Biochemist: The target is a bacterial glutaredoxin domain-containing protein: MSKVTMYVKDGCPYCAAARKHFTEEGYEITEINVPKTPGAREKMLELSGGKSMVPVIVAEDGTVTVGFGGG

The starting antibody Fv, numbered sequentially along each chain, is: VH: QVQLQESGAEVMKPGASVKISCKATGYTSKYSRYEWVKQRPGHGLEWIGEIYPQNGKTYYNEKFKGKATFTADTSSNTAYMQLSSLTSEDSAVYYCARWERLNSYWGQGTTLTVSS VL: DIELTQSPATLSVTPGDSVSLSCRASQSVDDFLHWYQQKSHESPRLLIKYASRLASGIPSRFSGSGSGTDFTLSINSVETEDFGMYFCQQGYSDLSTFGGGTKLEIK

Co-folded model of the target and the binder:
């Protein structure tokens, strides 16, 4: 079973699209709600090169994708 | 800390192309983003665009689409900007900047002179 | 594009004065607003990141405030080494932009 960690926020359409995609592909998804999780914003920004975009998606092998579909 | 070393100054003829390099050294990670910035005397800083080396994703200021092309080589920790079809308007100092662990590091600048 | 308007264009002061520089965005950039100092013949240097966070190695006489559209860089008791150009940059959108700059010069 492939695994991903997703840095997200409530009400984010691109985050919902990513969740749907990885669920359909059979991934185990761990979601981190950035505004509600202490320290998560700093970690997300480190992964995204400082940009505000969500979702930030981290694959099991460490590969990071910033945004989904539209950014 | 991270240090950026740009390639040396260039004197070019109109119509030529040039490729400027930006090599990162120090304590670097794979989670980075390079920006390219143009500065002509009296014109301030002008954002050209950016590249995410891990996946090659680029964003360009519309003004520089067709003028600038970004690439990156993760194995050498080096980003590149090619400027094509040079004119006198391209004479400027070009900076690279790298975002790394919530900090922005800048190269020393590459002076480009385009003269007939 | 998100436009950043810096004011004033030039600020002439005597060492020891305290000053404030303005950066206004055409639409909200939340706190994705960074300040840079550029001295003559040098590369820009990051001063303030994310509106209010002091960058590493920057003296505490520098501070930043604001969120959304209105941002301020403050220098408490200007020193002779502080003269030069100051630029703001937004990193909120895919297409980043810089303000036009403020020149801080000796009176």
């Amino acid at each position: 079973m492939s695994k991903v960690t997703m840095y997200v926020k409530d009400g984010c359409p691109y985050c919902a699209a990513a969740r749907k995609h990885f669920t359909e592909e059979g991934y185990e998804i761990t979601e981190i709600n950035v505004p509600k999780t202490p320290g998560a914003r700093e970690k997300m920004l480190e992964l995204s090169g400082g940009k505000s975009m969500v979702p930030v998606i981290v694959a099991e092998d460490g590969t990071v994708t910033v945004g989904f579909g539209g950014g | 800390q991270v240090q950026l070393q740009e390639s040396g100054a260039e004197v070019m003829k109109p119509g030529a192309s040039v490729k400027i390099s930006c090599k990162a050294t120090g304590y670097t990670s794979k989670y980075s983003r390079y920006e390219w910035v143009k500065q002509r005397p009296g014109h301030g800083l002008e954002w050209i665009g950016e590249i995410y080396p891990q996946n090659g994703k680029t964003y360009y200021n519309e003004k520089f689409k067709g003028k600038a092309t970004f690439t990156a080589d993760t194995s050498s920790n080096t980003a590149y900007m090619q400027l094509s079809s040079l004119t006198s308007e391209d004479s400027a100092v070009y900076y690279c900047a790298r975002w790394e662990r919530l900090n922005s590091y800048w190269g020393q600048g590459t002076t480009l002179t385009v003269s007939s | 594009d998100i436009e950043l308007t810096q004011s004033p264009a030039t600020l002439s002061v005597t060492p020891g004065d305290s000053v404030s520089l303005s950066c206004r965005a055409s639409q909200s950039v939340d706190d994705f607003l960074h300040w840079y100092q550029q001295k003559s013949h040098e590369s820009p240097r990051l001063l303030i990141k994310y509106a209010s966070r002091l960058a590493s190695g920057i003296p505490s006489r520098f501070s930043g405030s604001g969120s959304g559209t209105d941002f301020t860089l403050s220098i408490n008791s200007v020193e002779t080494e502080d003269f030069g150009m100051y630029f703001c940059q937004q990193g909120y959108s895919d297409l980043s932009t810089f303000g036009g700059g403020t020149k801080l010069e000796i009176k």

Structural biologist: All structures here, and all judgments of whether binding changes, are computed rather than measured.

Biochemist: What happens to predicted affinity with light R53→S and G91→V? R53 forms a salt bridge with target E42; G91 grazes target K51 and S52.

Structural biologist: It holds about steady, so the starting sequence remains the working design. The salt bridge disappears, while the valine rests against target K51. Either that bridge matters little or the new packing offsets it.

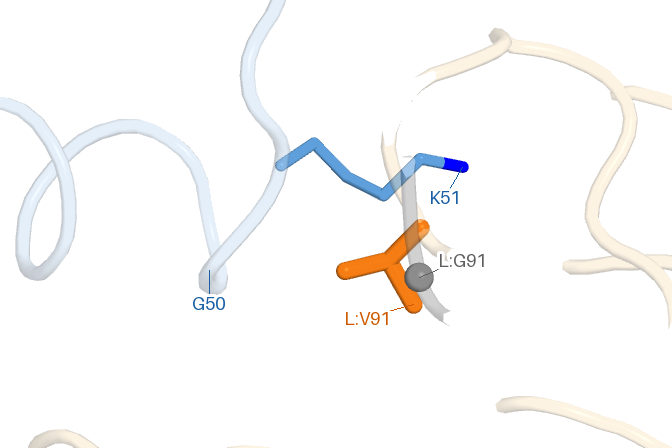
Light G91→V beside target G50 and K51, with old side chains gray, new ones orange and target residues blue. Only one of the repeated predictions is pictured each time, with dashes for its possible hydrogen bonds; some don't hold up in repeat predictions, and the text doesn't count them.

Biochemist: Heavy Y52, in CDR-H2, only brushes target S48, K51 and M53. Does Y52→F tighten or loosen the modelled complex?

Structural biologist: It tightens it, and the edit stays. Phenylalanine packs against target K51, M53 and V66. Without the hydroxyl, the ring probably settles more easily among those greasy side chains and the lysine's hydrocarbon stem.

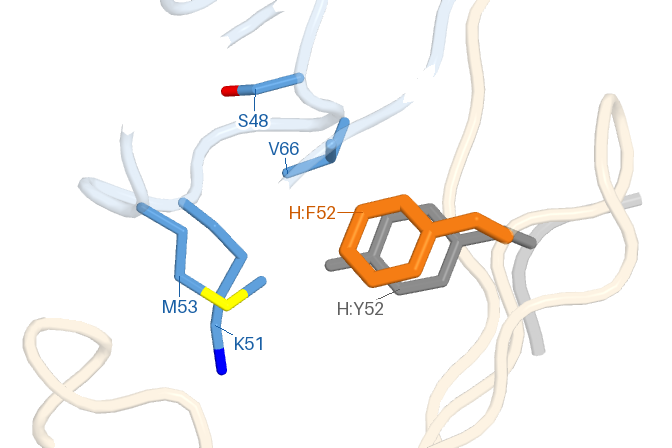
Heavy Y52→F with target S48, K51, M53 and V66.

Biochemist: Light F32 lies against target R41, L45, K51 and S52, and light D94 against M53. F32→N with D94→H: predicted gain, loss or wash?

Structural biologist: Gain, and both join the working design. Asparagine hydrogen-bonds to target S52 and the G50 backbone. Histidine packs on target M53 and V66 and bonds to the V66 backbone. Heavy N55 gains a backbone bond to target V64, while light Y92 loses its bond to S52. Polar groups reaching exposed backbone plausibly help, but I can't apportion credit.

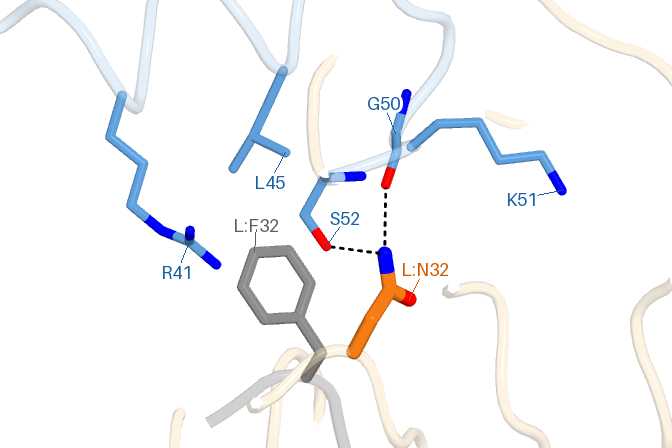
Light F32→N with target R41, L45, G50, K51 and S52.

Biochemist: What affinity change is expected from light Y92→E and S93→E? Y92 skims target S52 and M53; the S93 backbone bonds to target K51.

Structural biologist: None to speak of, so neither is kept. Light E92 hardly reaches the target, and E93 retains the bond, which needs no particular side chain. Neither acid forms a salt bridge.

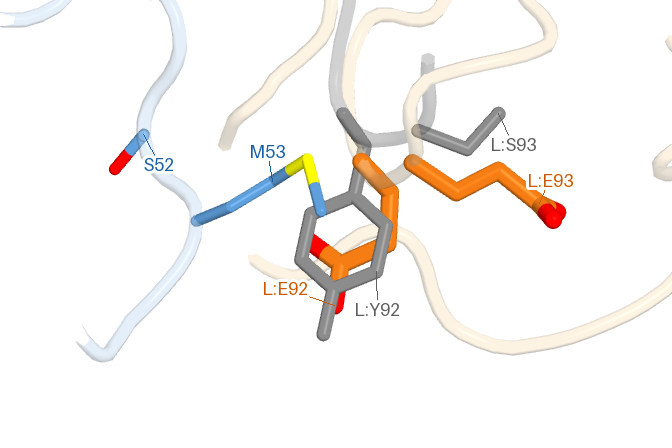
Light Y92→E and S93→E near target S52 and M53.

Biochemist: Tell me what heavy L102→Y with light Y50→K does to predicted affinity. Both original residues contact L45 on the target's helix, and Y50 also bonds to the target G50 backbone.

Structural biologist: It lowers it sharply, and the mutant is dropped. No reliable pose emerges, so I can't describe new contacts. Disturbing both partners of that leucine while adding positive charge near target R41 may be responsible.

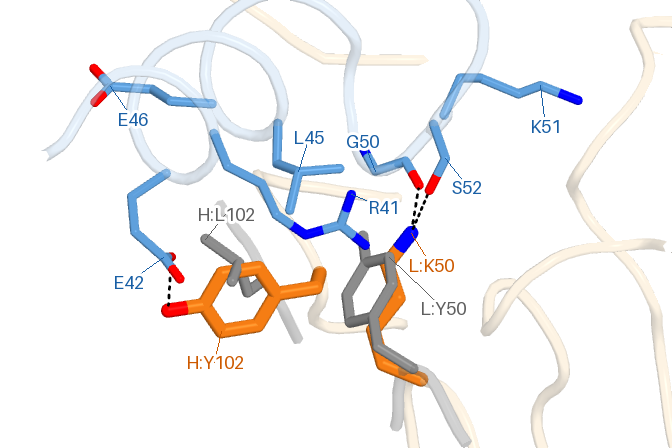
Light Y50→K and heavy L102→Y around target R41, E42, L45 and G50.

Biochemist: How does predicted affinity respond to heavy F52→I with light G91→Y? F52 leans on target K51 and V66; G91 just reaches K51.

Structural biologist: It falls, so both are discarded. Each new residue merely grazes target K51. Heavy N55's bond and light R53's salt bridge also vanish, though light H94 gains a bond to K51. Isoleucine may lack the ring's reach, but the tyrosine could contribute.

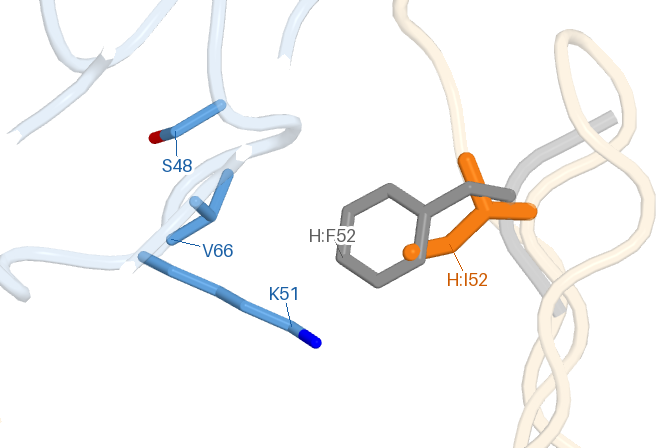
Heavy F52→I with target S48, K51 and V66.

Biochemist: Light Y50 contacts target L45 and G50, and the light S93 backbone bonds to target K51. Do Y50→F and S93→P tighten or loosen the model?

Structural biologist: They loosen it; the working design stands. Phenylalanine packs on target L45, G50 and S52, and proline on M53, but both original hydrogen bonds go. New bonds nearby apparently don't compensate.

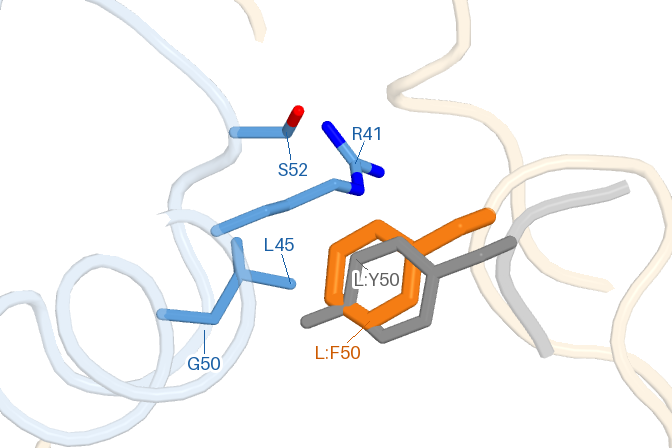
Light Y50→F with target R41, L45, G50 and S52.

Biochemist: Now light Y50→F with heavy L102→F, changing both residues that cover target L45. Predicted gain, loss or wash?

Structural biologist: Wash, and neither stays. Both rings cover target L45, and heavy F102 adds target E42. Heavy W99 engages target G49 and G50, while heavy F52 and Q54 lose contacts. The tyrosine hydroxyl seems expendable here, which casts some suspicion on the previous mutant's proline.

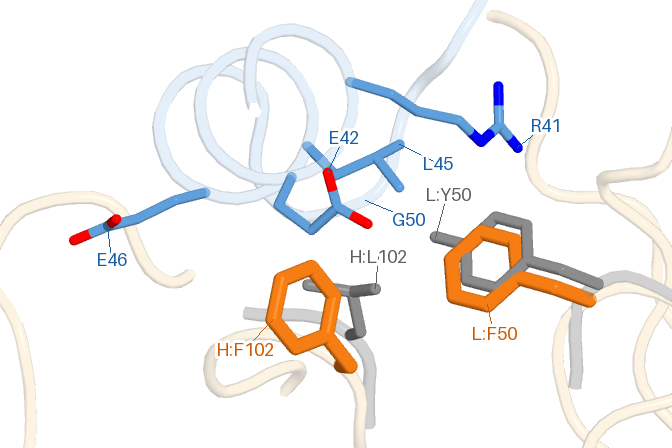
Light Y50→F and heavy L102→F around target E42, L45 and G50.

Biochemist: What change in affinity is expected from light Y92→F alone, given its slight contact with target S52 and M53?

Structural biologist: Essentially none, so it isn't adopted. Phenylalanine skims the same residues, suggesting this hydroxyl contributes little.

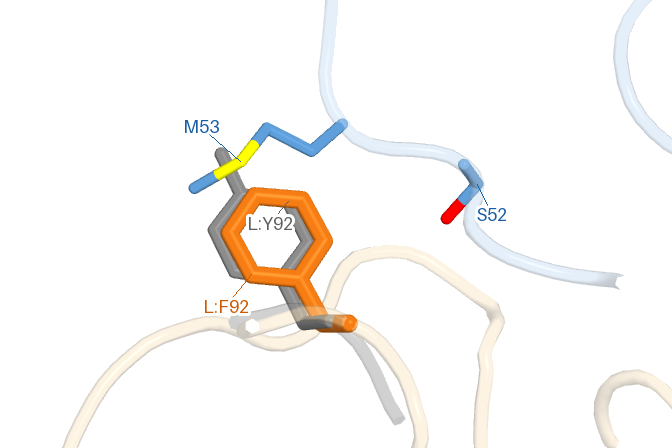
Light Y92→F near target S52 and M53.

Biochemist: Tell me what light N32→Y and Y50→V do to predicted affinity. Both originals bond to the target G50 backbone; N32 also bonds to S52, and Y50 covers L45.

Structural biologist: They lower it and are set aside. The new tyrosine bonds to target R41 and packs on L45 and S52, but valine scarcely reaches R41. Losing the original loop bonds and the large side chain at light 50 probably outweighs backbone bonds gained elsewhere.

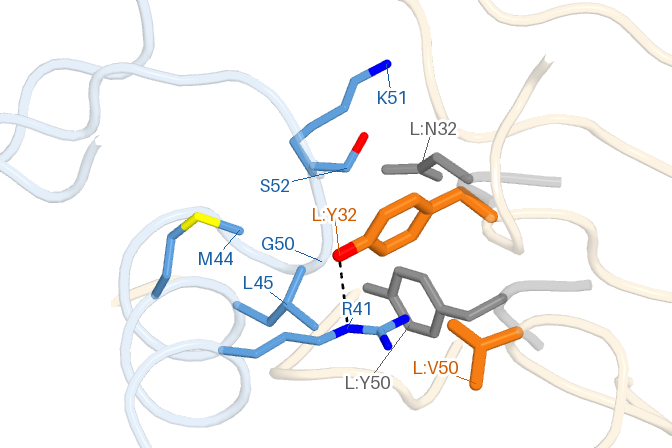
Light N32→Y and Y50→V around target R41, L45, G50 and S52.

Biochemist: What happens to modelled affinity with heavy R33→K and light N32→F? R33 bonds to the target G49 backbone and packs on G49 and K51, despite the lysine's like charge. N32 bonds to target G50 and S52.

Structural biologist: It falls steeply, leaving no trustworthy pose, and we keep neither. Both edits may cost loop hydrogen bonds, but earlier designs accommodate phenylalanine at light 32, so the severity is unexplained.

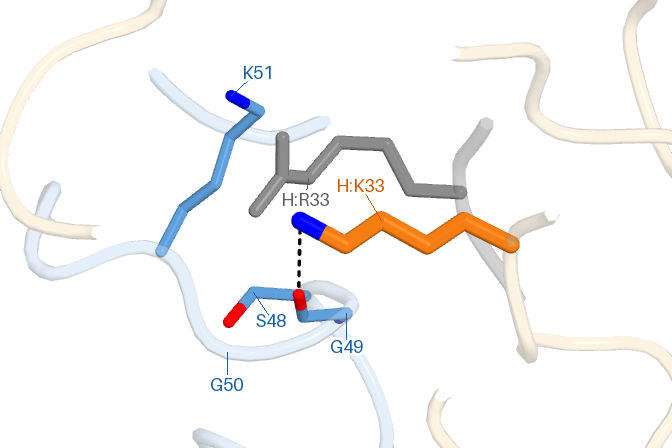
Heavy R33→K beside target S48, G49, G50 and K51.

Biochemist: Does heavy R33→I alone, at that same contact with target G49 and K51, tighten or loosen the computed complex?

Structural biologist: Neither, really; arginine stays. Isoleucine only brushes those residues and heavy F52 loses packing, while light Y92 gains backbone bonds to target S52 and M53. Those gains, or relief from charge repulsion, may balance the losses.

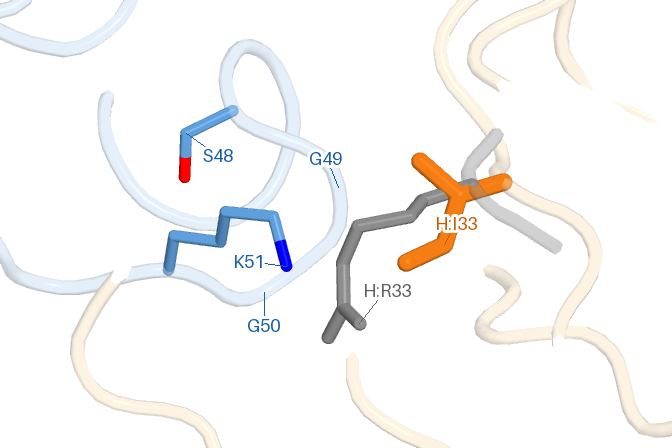
Heavy R33→I beside target S48, G49, G50 and K51.

Biochemist: Heavy Q54 bonds to the backbone of target G62 and V64; light Y92 grazes target S52 and M53. Q54→N with Y92→S: predicted gain, loss or wash?

Structural biologist: Gain, and both are carried forward. Asparagine keeps those bonds, and serine just brushes target M53, so the contacts don't explain it. A shorter amide might sacrifice less flexibility on binding, but either edit could be responsible.

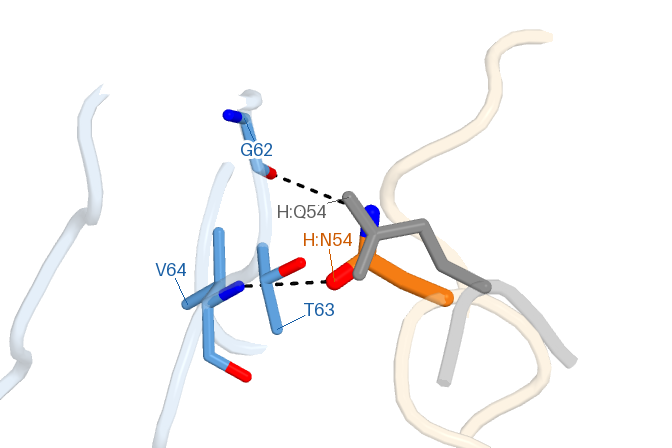
Heavy Q54→N with target G62, T63 and V64.

Biochemist: What's the expected affinity change for heavy K30→T and S32→G? K30 has no lasting target contact, and S32 skims target G49.

Structural biologist: Little or none, so the working design is unchanged. Neither replacement holds a contact, consistent with peripheral positions.

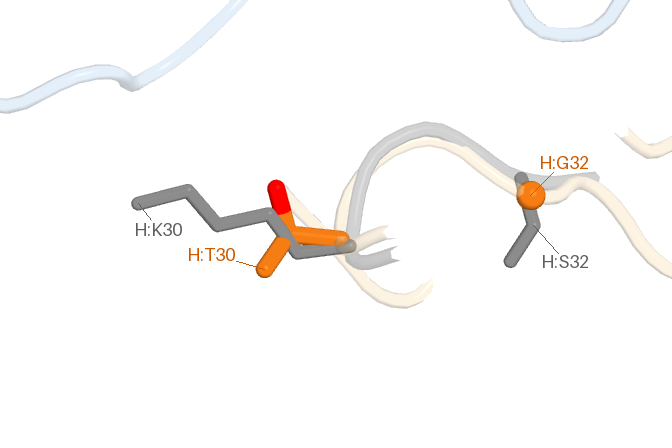
Heavy K30→T and S32→G, with no target residue close enough to draw.

Biochemist: Tell me how heavy Y31→Q and N54→S affect predicted affinity. Y31 rests on target L47 and V64; N54 bonds to the G62 and V64 backbone.

Structural biologist: They lower it and aren't kept. Glutamine retains only target L47, and serine loses the strand bonds, probably being too short. Either loss could matter.

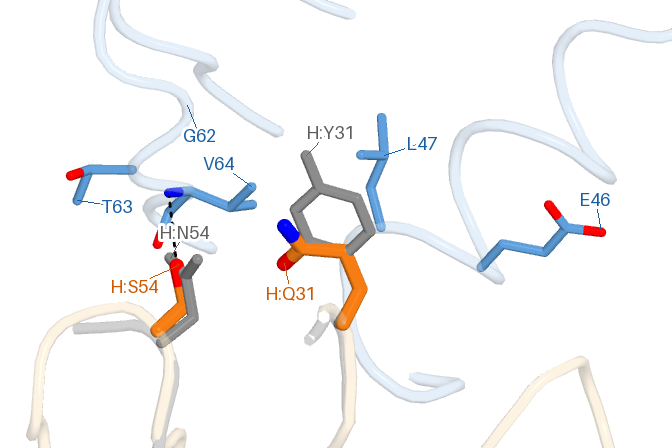
Heavy Y31→Q and N54→S around target L47, G62, T63 and V64.

Biochemist: Which design comes out best overall?

Structural biologist: The one carrying heavy Y52→F and Q54→N with light F32→N, D94→H and Y92→S. It has a confidently modelled interface and is predicted to bind far better than the start: VH: QVQLQESGAEVMKPGASVKISCKATGYTSKYSRYEWVKQRPGHGLEWIGEIFPNNGKTYYNEKFKGKATFTADTSSNTAYMQLSSLTSEDSAVYYCARWERLNSYWGQGTTLTVSS VL: DIELTQSPATLSVTPGDSVSLSCRASQSVDDNLHWYQQKSHESPRLLIKYASRLASGIPSRFSGSGSGTDFTLSINSVETEDFGMYFCQQGSSHLSTFGGGTKLEIK

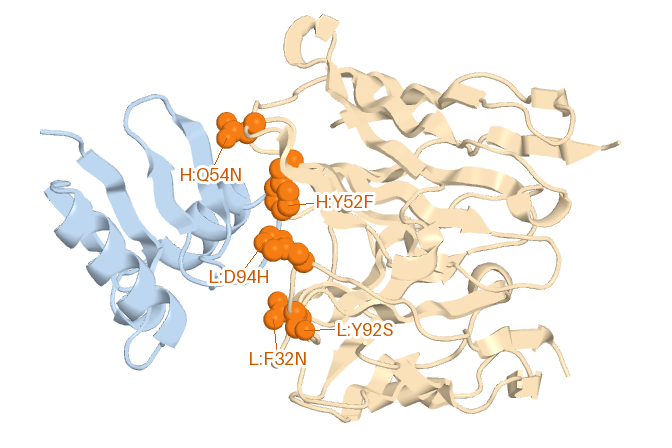
The final complex, with the target pale blue, the binder pale orange and side chains differing from the start as orange spheres.

Biochemist: So what does this target want?

Structural biologist: The predictions favor hydrophobic cover beside hydrogen bonds to exposed backbone. That means aromatics at heavy 31 and 52, over target L47/V64 and K51/V66, and amides at heavy 54 and 55 for the target strand. Light H94 supplies both packing and a backbone bond at target V66. Target L45 suits large, mostly nonpolar partners at heavy 102 and light 50.

Heavy E50 and light D31 pair with target K51 and R41, though no edit tests them. Light N32 arrives with an improvement, but its bonds aren't evident in the final model. Light 92 tolerates varied side chains, and heavy R33 and light R53 appear replaceable.

With the caveat that each setback involves paired edits, the predictions argue against lysine or valine at light 50, proline at light 93, lysine at heavy 33, losing the rings at heavy 31 or 52, and shortening heavy 54 to serine.